# Side-chain swaps in a minibinder for a Micromonospora GntR family transcriptional regulator

The exposed edge of a β-strand offers backbone hydrogen bonds to almost any strand that can lie beside it, so a binder must find its specificity in the surrounding side chains. On this GntR family transcriptional regulator from Micromonospora, those surroundings mix hydrocarbon, hydroxyl groups and charges.

Target sequence: MPTPHYGQPRYRFIASDLRERIESGAIPPGSLLPTESALTAEYRTSRGTVRQAIAALRDDGLVATEHGRGTVAQMRSIDNPLPEGLEIETRQRTVAASTELARLFGVDVDTPLLERETIARRHEAVESVTRIYHLPTQVV

Starting minibinder, 86 residues: MKFKKVSEVSIKSGGYPITFIFKRDGDDLEVLIKLGDDYVLLFEAKAKGEPIEKLVEKIKFHIKLNLPEDVEIDDEFLLNQLKKIQ

In silico complex, binder last:
Amino acid sequence: MPTPHYGQPRYRFIASDLRERIESGAIPPGSLLPTESALTAEYRTSRGTVRQAIAALRDDGLVATEHGRGTVAQMRSIDNPLPEGLEIETRQRTVAASTELARLFGVDVDTPLLERETIARRHEAVESVTRIYHLPTQVV
Amino acid sequence: MKFKKVSEVSIKSGGYPITFIFKRDGDDLEVLIKLGDDYVLLFEAKAKGEPIEKLVEKIKFHIKLNLPEDVEIDDEFLLNQLKKIQ
């Protein structure tokens, strides 16, 4: 039976591989990482090693723990440049519900909605735009 | 906004009722995804000269970026819908 090959500490390899998946968009910003159980199976390693890899990513600001949800890949920031050729710009704001959005949410036109806009560009040319809308959290 | 071809379809995924509205006018592609009562996602892209498979990849990237992970949308479903409005 062949033994596993060791070229570096396993947690560093796993952290480096997960970093590449996050930075390339294979694990999108704002999404959950695979569970610790899934990662132990994928990398054929212990839970302790996976936790150590995730801790390294957290220390670098690439993931965060969301209480009750798990480990979330961070939204890319100005300080986390994307792979060559792709630029992502994200902003959040409050907008007035259009007629179509008001109908879809079952609210009045001009009802405030939270909008997160993501623009993907290559060489200054816009490839795609995504806007996600949701009702504001009732705080106050 | 005026769109010449429109397709609307509803499915269920990850316990969510999901409504897709696919709209195309020549080069302009818009995909609206309503996830229950909680979220509406609007995807926009230029479709001219793009293989349909690449448009599917872009839509899936934005779904993964913005929607809960238990929402899973089949590649074949997206392909079939984009073909209807091509």
């Amino acid at each position: 039976m062949p033994t596993p090959h060791y070229g570096q500490p396993r947690y560093r390899f796993i952290a480096s591989d997960l970093r590449e998946r996050i930075e390339s968009g294979a694990i999108p910003p704002g999404s959950l990482l695979p569970t610790e159980s899934a990662l132990t199976a994928e990398y054929r390693t212990s839970r302790g090693t996976v936790r150590q890899a995730i801790a390294a990513l957290r220390d670098d600001g690439l993931v965060a723990t969301e209480h009750g949800r798990g480990t979330v890949a961070q939204m890319r920031s100005i300080d986390n440049p994307l792979p060559e050729g792709l630029e992502i710009e994200t902003r959040q704001r409050t907008v007035a519900a259009s007629t179509e959005l008001a109908r879809l949410f079952g609210v009045d036109v001009d009802t405030p909605l939270l909008e997160r806009e993501t623009i993907a560009r290559r060489h200054e040319a816009v490839e795609s735009v995504t806007r996600i809308y949701h009702l504001p959290t009732q705080v106050v | 906004m005026k769109f010449k071809k429109v397709s609307e379809v509803s499915i269920k995924s990850g316990g969510y009722p999901i409504t897709f509205i696919f709209k195309r006018d020549g080069d302009d592609l818009e995909v609206l995804i309503k996830l229950g009562d909680d979220y509406v996602l609007l995807f926009e892209a230029k479709a001219k000269g793009e293989p349909i498979e690449k448009l599917v990849e872009k839509i899936k990237f934005h779904i993964k970026l913005n929607l809960p992970e238990d929402v899973e949308i089949d590649d074949e479903f997206l392909l079939n819908q984009l073909k209807k409005i091509q």

Nothing here is tested at the bench: all structures and outcomes are computed.

In the starting model, binder strand 4 pairs with target V129, R131 and Y133, while binder helix 1 lies against neighboring side chains. Each trial modifies the best design so far, called the incumbent. Residues belong to the binder unless marked as the target's.

## Trial 1: D38E and L41F

What follows from enlarging two strand 4 side chains with D38E and L41F?

The pair is predicted to be tolerated, with no clear gain, so the incumbent stays. E38, like the aspartate, only grazes the target. L41 rests against target T130, and phenylalanine also reaches target I132, but the extra contact brings no evident net benefit.

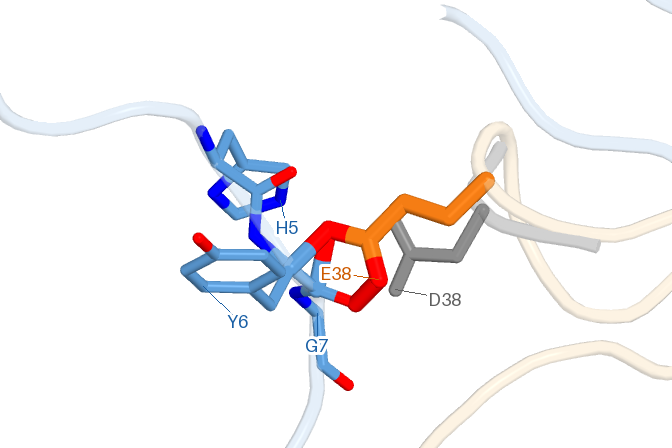
D38E near target H5, Y6 and G7, with the old binder overlaid on the new pose, the old side chain gray, the new one orange and target residues blue. Each close-up shows one of several predicted models, with close polar atoms joined by dashes; the text counts only contacts that most of the models share.

## Trial 2: V40I

How does one more carbon in strand 4, from V40I, affect the complex?

The swap is computed to be neutral and is not kept. Although the binder shifts, isoleucine retains valine's contacts with target L101, L104 and F105 and its backbone hydrogen bond to target Y133. This greasy patch appears to accept either β-branched residue.

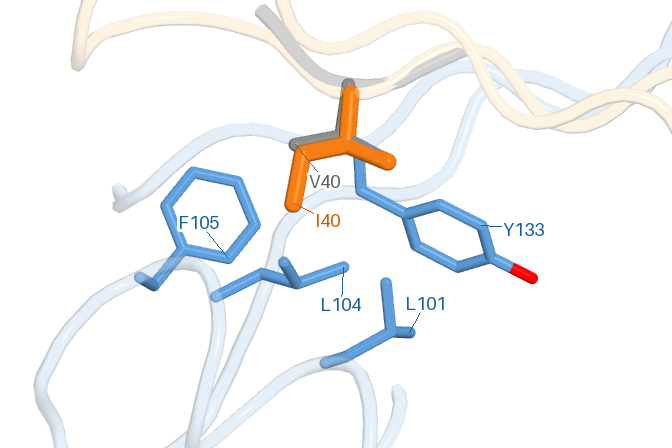
V40I with target L101, L104, F105 and Y133, the old binder overlaid on the new pose.

## Trial 3: Y39T

What happens when Y39T trades a strand 4 aromatic ring for a small alcohol?

It is predicted to boost binding, and T39 joins the incumbent. Both residues lie against target I132 and H134, so the contacts do not explain the gain. Threonine's strong preference for β-structure may help hold the pairing strand in shape.

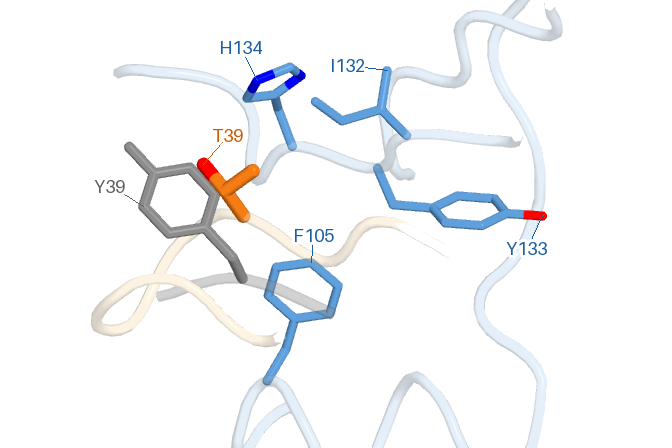
Y39T beside target F105, I132, Y133 and H134.

## Trial 4: V40P and L42A

How does strand 4 respond to V40P with L42A?

The combination is predicted to be severely damaging and is dropped. V40 and L42 make backbone hydrogen bonds to target Y133 and R131, respectively, whereas the variant cannot be placed reliably. Proline lacks an amide hydrogen and probably disrupts the pairing, though alanine may share the blame.

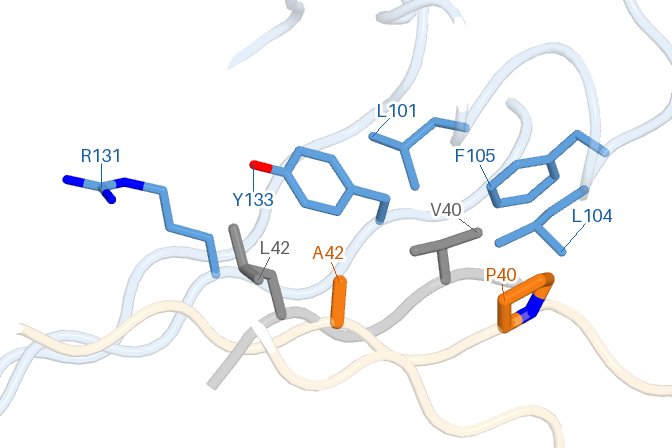
V40P and L42A with target L101, L104, F105, R131 and Y133.

## Trial 5: L42R and D70N

What comes of raising the net charge through L42R in strand 4 and D70N in a loop?

This design comes out ahead in the prediction, and both swaps carry forward. R42 keeps the backbone bond to target R131 and adds packing and a hydrogen bond with target Y133, as suits a long side chain with a polar tip. T39 gains a hydrogen bond to target H134, although E30 now sits near the like-charged target E100. Position 70 has no lasting contact either way, making arginine the likelier, but unproven, contributor.

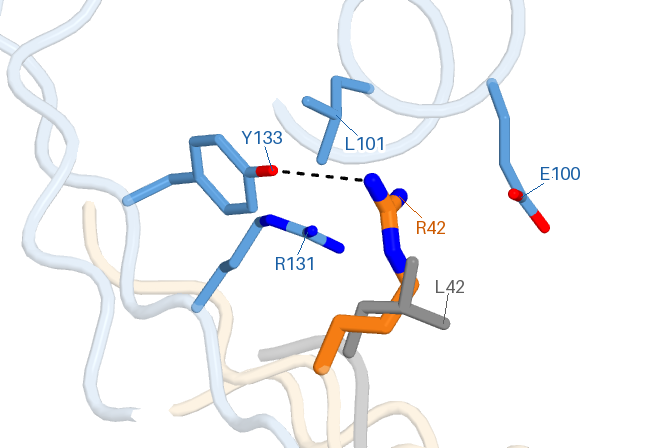
L42R among target E100, L101, R131 and Y133.

## Trial 6: H62L and K64E

What do H62L and K64E do in helix 1?

They are computed to be strongly unfavorable, and the incumbent stands. H62 hydrogen-bonds to target S128 and T130, while K64 merely brushes target N80. The variant has no dependable placement. Leucine's inability to pair with those hydroxyls is a plausible cause, though the charge reversal may also matter.

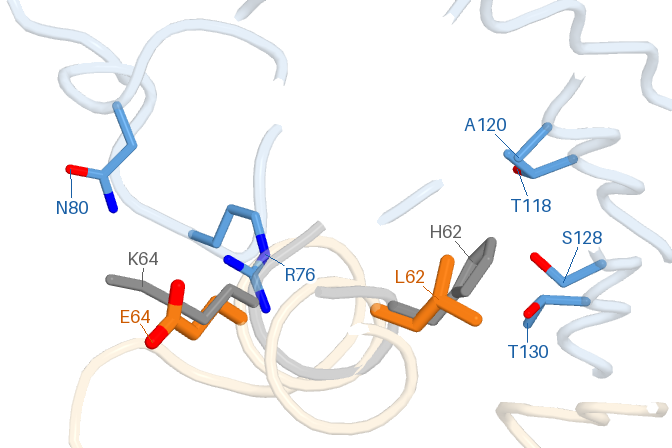
H62L and K64E overlaid on the earlier pose, with target R76, N80, T118, A120, S128 and T130.

## Trial 7: F43L and K58Y

Does it matter if F43L removes a ring from strand 4 while K58Y adds one to helix 1?

The pair is predicted to diminish binding sharply and is discarded. F43 leans on target S128 and K58 on target E127, but their replacements hardly reach the target. The binder moves, parting F61 from target L82 and L86 and breaking the R42 bond to target Y133. Either swap could be responsible.

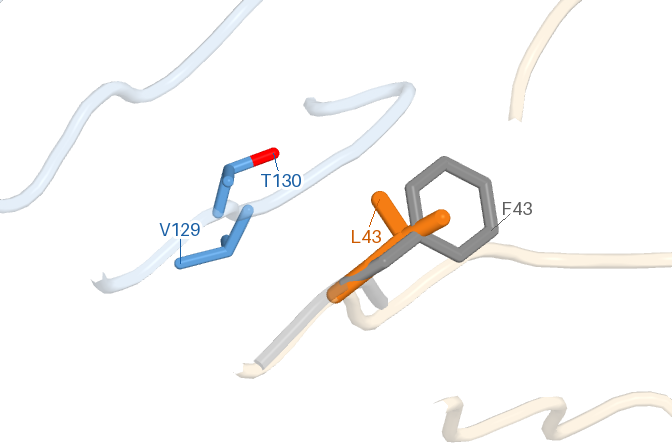
F43L near target V129 and T130, the old binder overlaid on the new pose.

## Trial 8: D38G

What is the effect of removing a strand 4 side chain with D38G?

The variant falls far behind in the prediction and is set aside. In this incumbent, D38 packs against target L135 and shares a backbone hydrogen bond with it. Glycine loses both, while T39 leaves target I132 and V40 leaves target L101. Its flexibility may let this end of the strand fray.

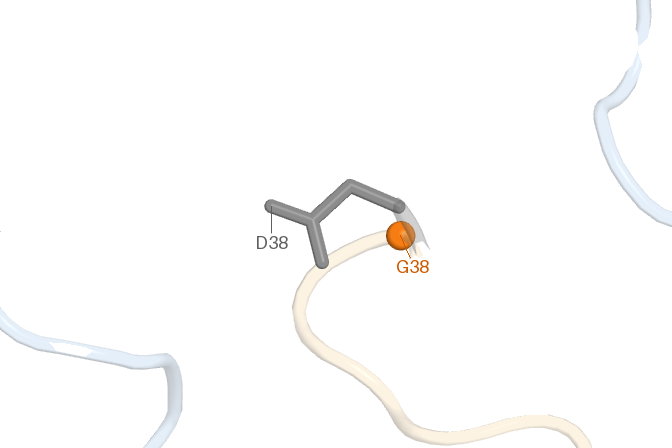
D38G, the old binder overlaid on the new pose, with no target residue near enough to draw.

## Trial 9: L67E

How does a binder loop take the charge introduced by L67E?

The swap is predicted to destabilize the complex, so leucine stays. L67 skims target R76 and I132, whereas glutamate holds no persistent contact. The binder repositions, gaining a salt bridge from E8 to target R103 but losing the packing of L41 on target T130 and F43 on target S128. Leucine may help indirectly, by organizing the loop.

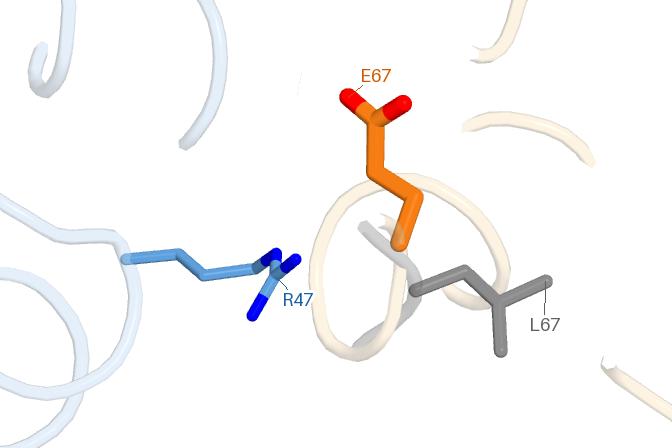
L67E with target R47, the old binder overlaid on the new pose.

## Trial 10: E44Q

What changes when E44Q turns a strand 4 acid into its amide?

The swap is computed to be highly unfavorable and is not adopted. The backbone bond to target V129 survives, but the salt bridge to target R131 becomes an ordinary hydrogen bond. The pose also moves, and R42 loses its bond to target Y133. Since the two side chains are similar in size, the charge is probably what counts.

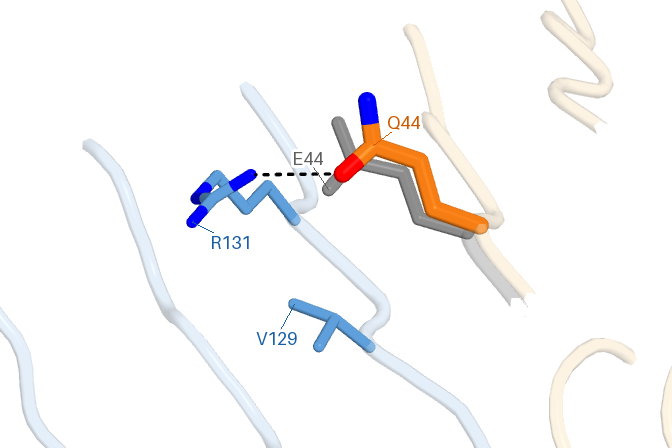
E44Q with target V129 and R131, the old binder overlaid on the new pose.

## Trial 11: F43R and L67M

Where do F43R in strand 4 and L67M in the loop leave the design?

It comes out far behind in the prediction, leaving the incumbent unchanged. Position 43 moves from target S128 to target T130, and M67 lacks even leucine's light touch. As the binder shifts, T39 loses target I132 and K58 loses target E127. Together with trial 7, this suggests that phenylalanine helps seat the binder, though neither trial isolates it.

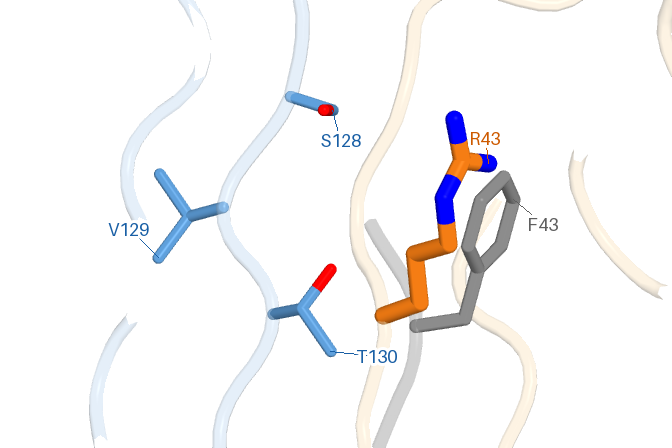
F43R beside target S128, V129 and T130, the old binder overlaid on the new pose.

## Trial 12: K34F and E69K

What results from pairing K34F in strand 3 with E69K in the loop?

The swaps are predicted to diminish binding, and neither is kept. Position 34 still meets target L104 and position 69 still meets target R76, but N66 loses its hydrogen bond to target R116. Placing lysine beside an arginine may be repulsive, although the cost cannot be assigned to either swap.

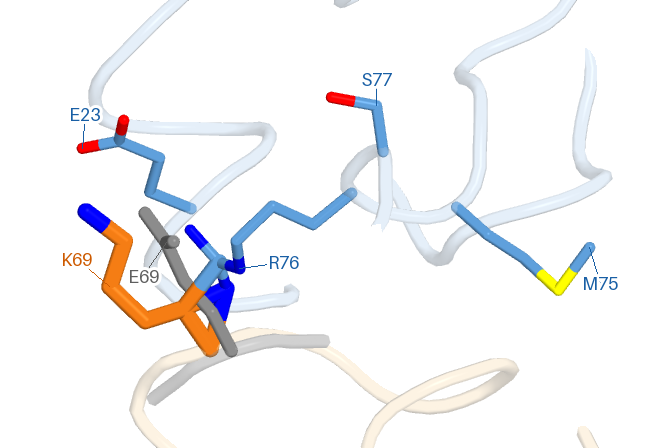
E69K near target E23, M75, R76 and S77.

## Trial 13: L41Q

How does the polar swap L41Q fare in strand 4?

It is predicted to be very damaging, and leucine remains. In the incumbent, L41 covers target T130 and I132; with glutamine, no trustworthy arrangement of the complex emerges. Given that phenylalanine is tolerated in trial 1, this position seems to need hydrophobicity more than one exact shape.

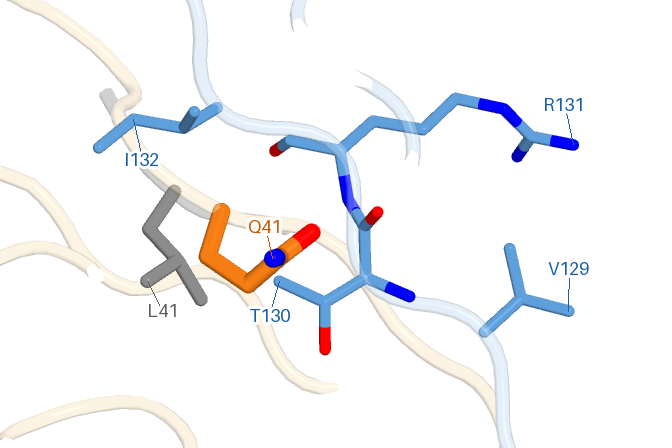
L41Q overlaid on the earlier pose, with target V129, T130, R131 and I132.

## Trial 14: D38G and K64R

What if D38G comes with K64R in helix 1?

The combination is computed to be unfavorable and is passed over. G38 again gives up the backbone bond to target L135, and T39 and V40 again lose target I132 and L101. Position 64 trades a faint contact with target N80 for one with target R76. Meanwhile, K34 gains a bond to the backbone of target L104, and V40 packs against target Y133. The setback is milder than with D38G alone, so arginine may compensate in part.

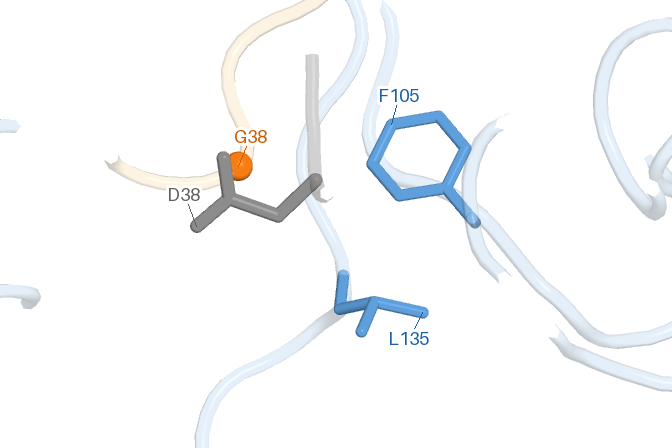
D38G with target F105 and L135.

## Trial 15: K46P and K64R

What if K64R comes with K46P in strand 4?

This pair is predicted to be advantageous, and both enter the incumbent. Where K64 only brushes target N80, R64 forms a hydrogen bond with target R76 involving the backbone, and E69 gains a salt bridge to that same arginine. K46 has no regular partner, and P46 just grazes target E127. Proline may be acceptable here because it lies beyond the segment paired with the target. The contacts point toward R64, but P46 could contribute too.

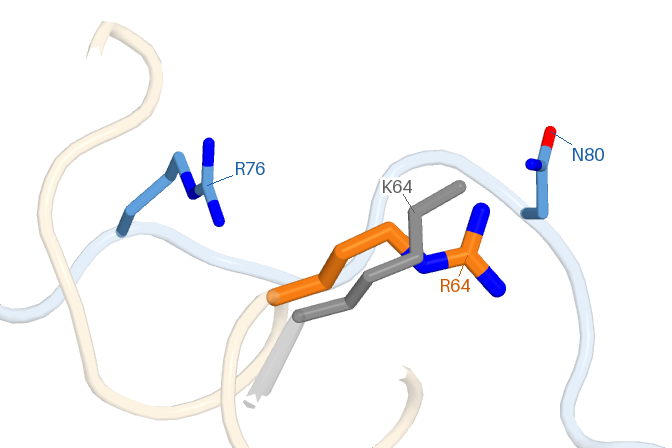
K64R with target R76 and N80.

## Trial 16: D38G

How does D38G behave in this updated incumbent?

It is predicted to destabilize the complex, so aspartate stays. D38 now touches the target only lightly, without the backbone bond to target L135, so that bond cannot fully explain glycine's cost. Once more T39 loses target I132 and V40 loses target L101, and the salt bridge from E69 to target R76 also goes. New contacts from K34 to target L104 and N66 to target I132 do not make up the difference. A loosened strand would fit all three glycine trials, as well as the tolerance of glutamate.

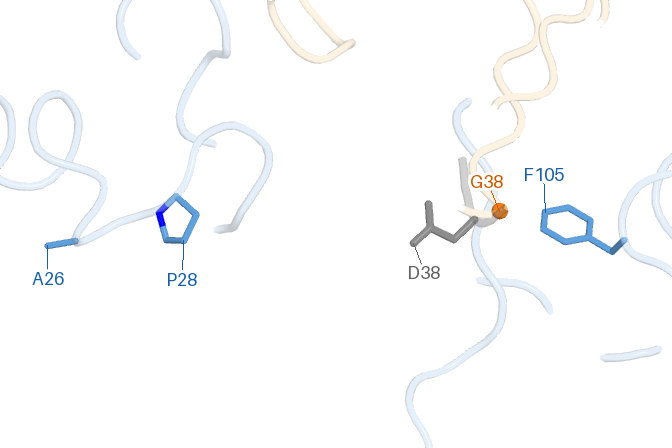
D38G near target A26, P28 and F105.

## The resulting design and what the target favors

The best design comes from trial 15 and carries Y39T, L42R, K46P, K64R and D70N. It comes out far ahead of the start in the prediction, with a confidently modelled interface.

Final sequence: MKFKKVSEVSIKSGGYPITFIFKRDGDDLEVLIKLGDDTVLRFEAPAKGEPIEKLVEKIKFHIRLNLPENVEIDDEFLLNQLKKIQ

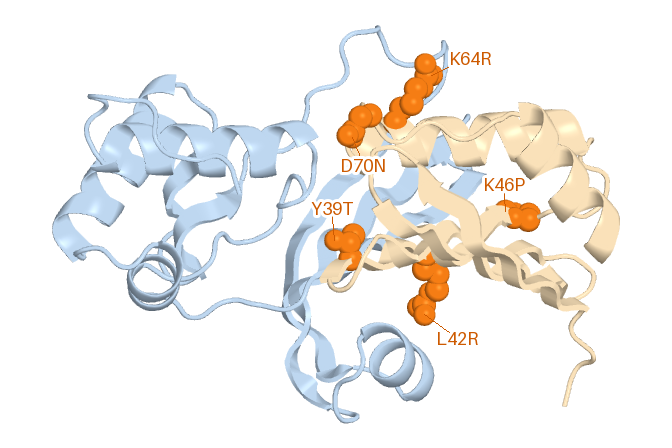
The whole final complex, with the target pale blue, the binder pale orange and side chains that differ from the start as orange spheres.

The predictions favor a binder strand whose backbone at positions 40, 42 and 44 pairs with target Y133, R131 and V129. Along it, they prefer threonine at 39, valine or isoleucine at 40 against target L101, L104 and F105, a hydrophobic residue at 41, and a negative charge at 44 facing target R131. Arginine at 42 and phenylalanine at 43 also look favorable, though that evidence comes from paired swaps.

Beside the strand, the favored model sets F61 against target L82, P83, L86 and I88, offers H62 to the hydroxyls of target S128 and T130, and engages target R76 through R64 and E69.

The predictions argue against glycine at 38, glutamine at 41 or 44, and glutamate at 67. With less certainty about the individual cause, they also disfavor proline within the paired segment, a nonpolar residue at 62 and a positive charge at 69.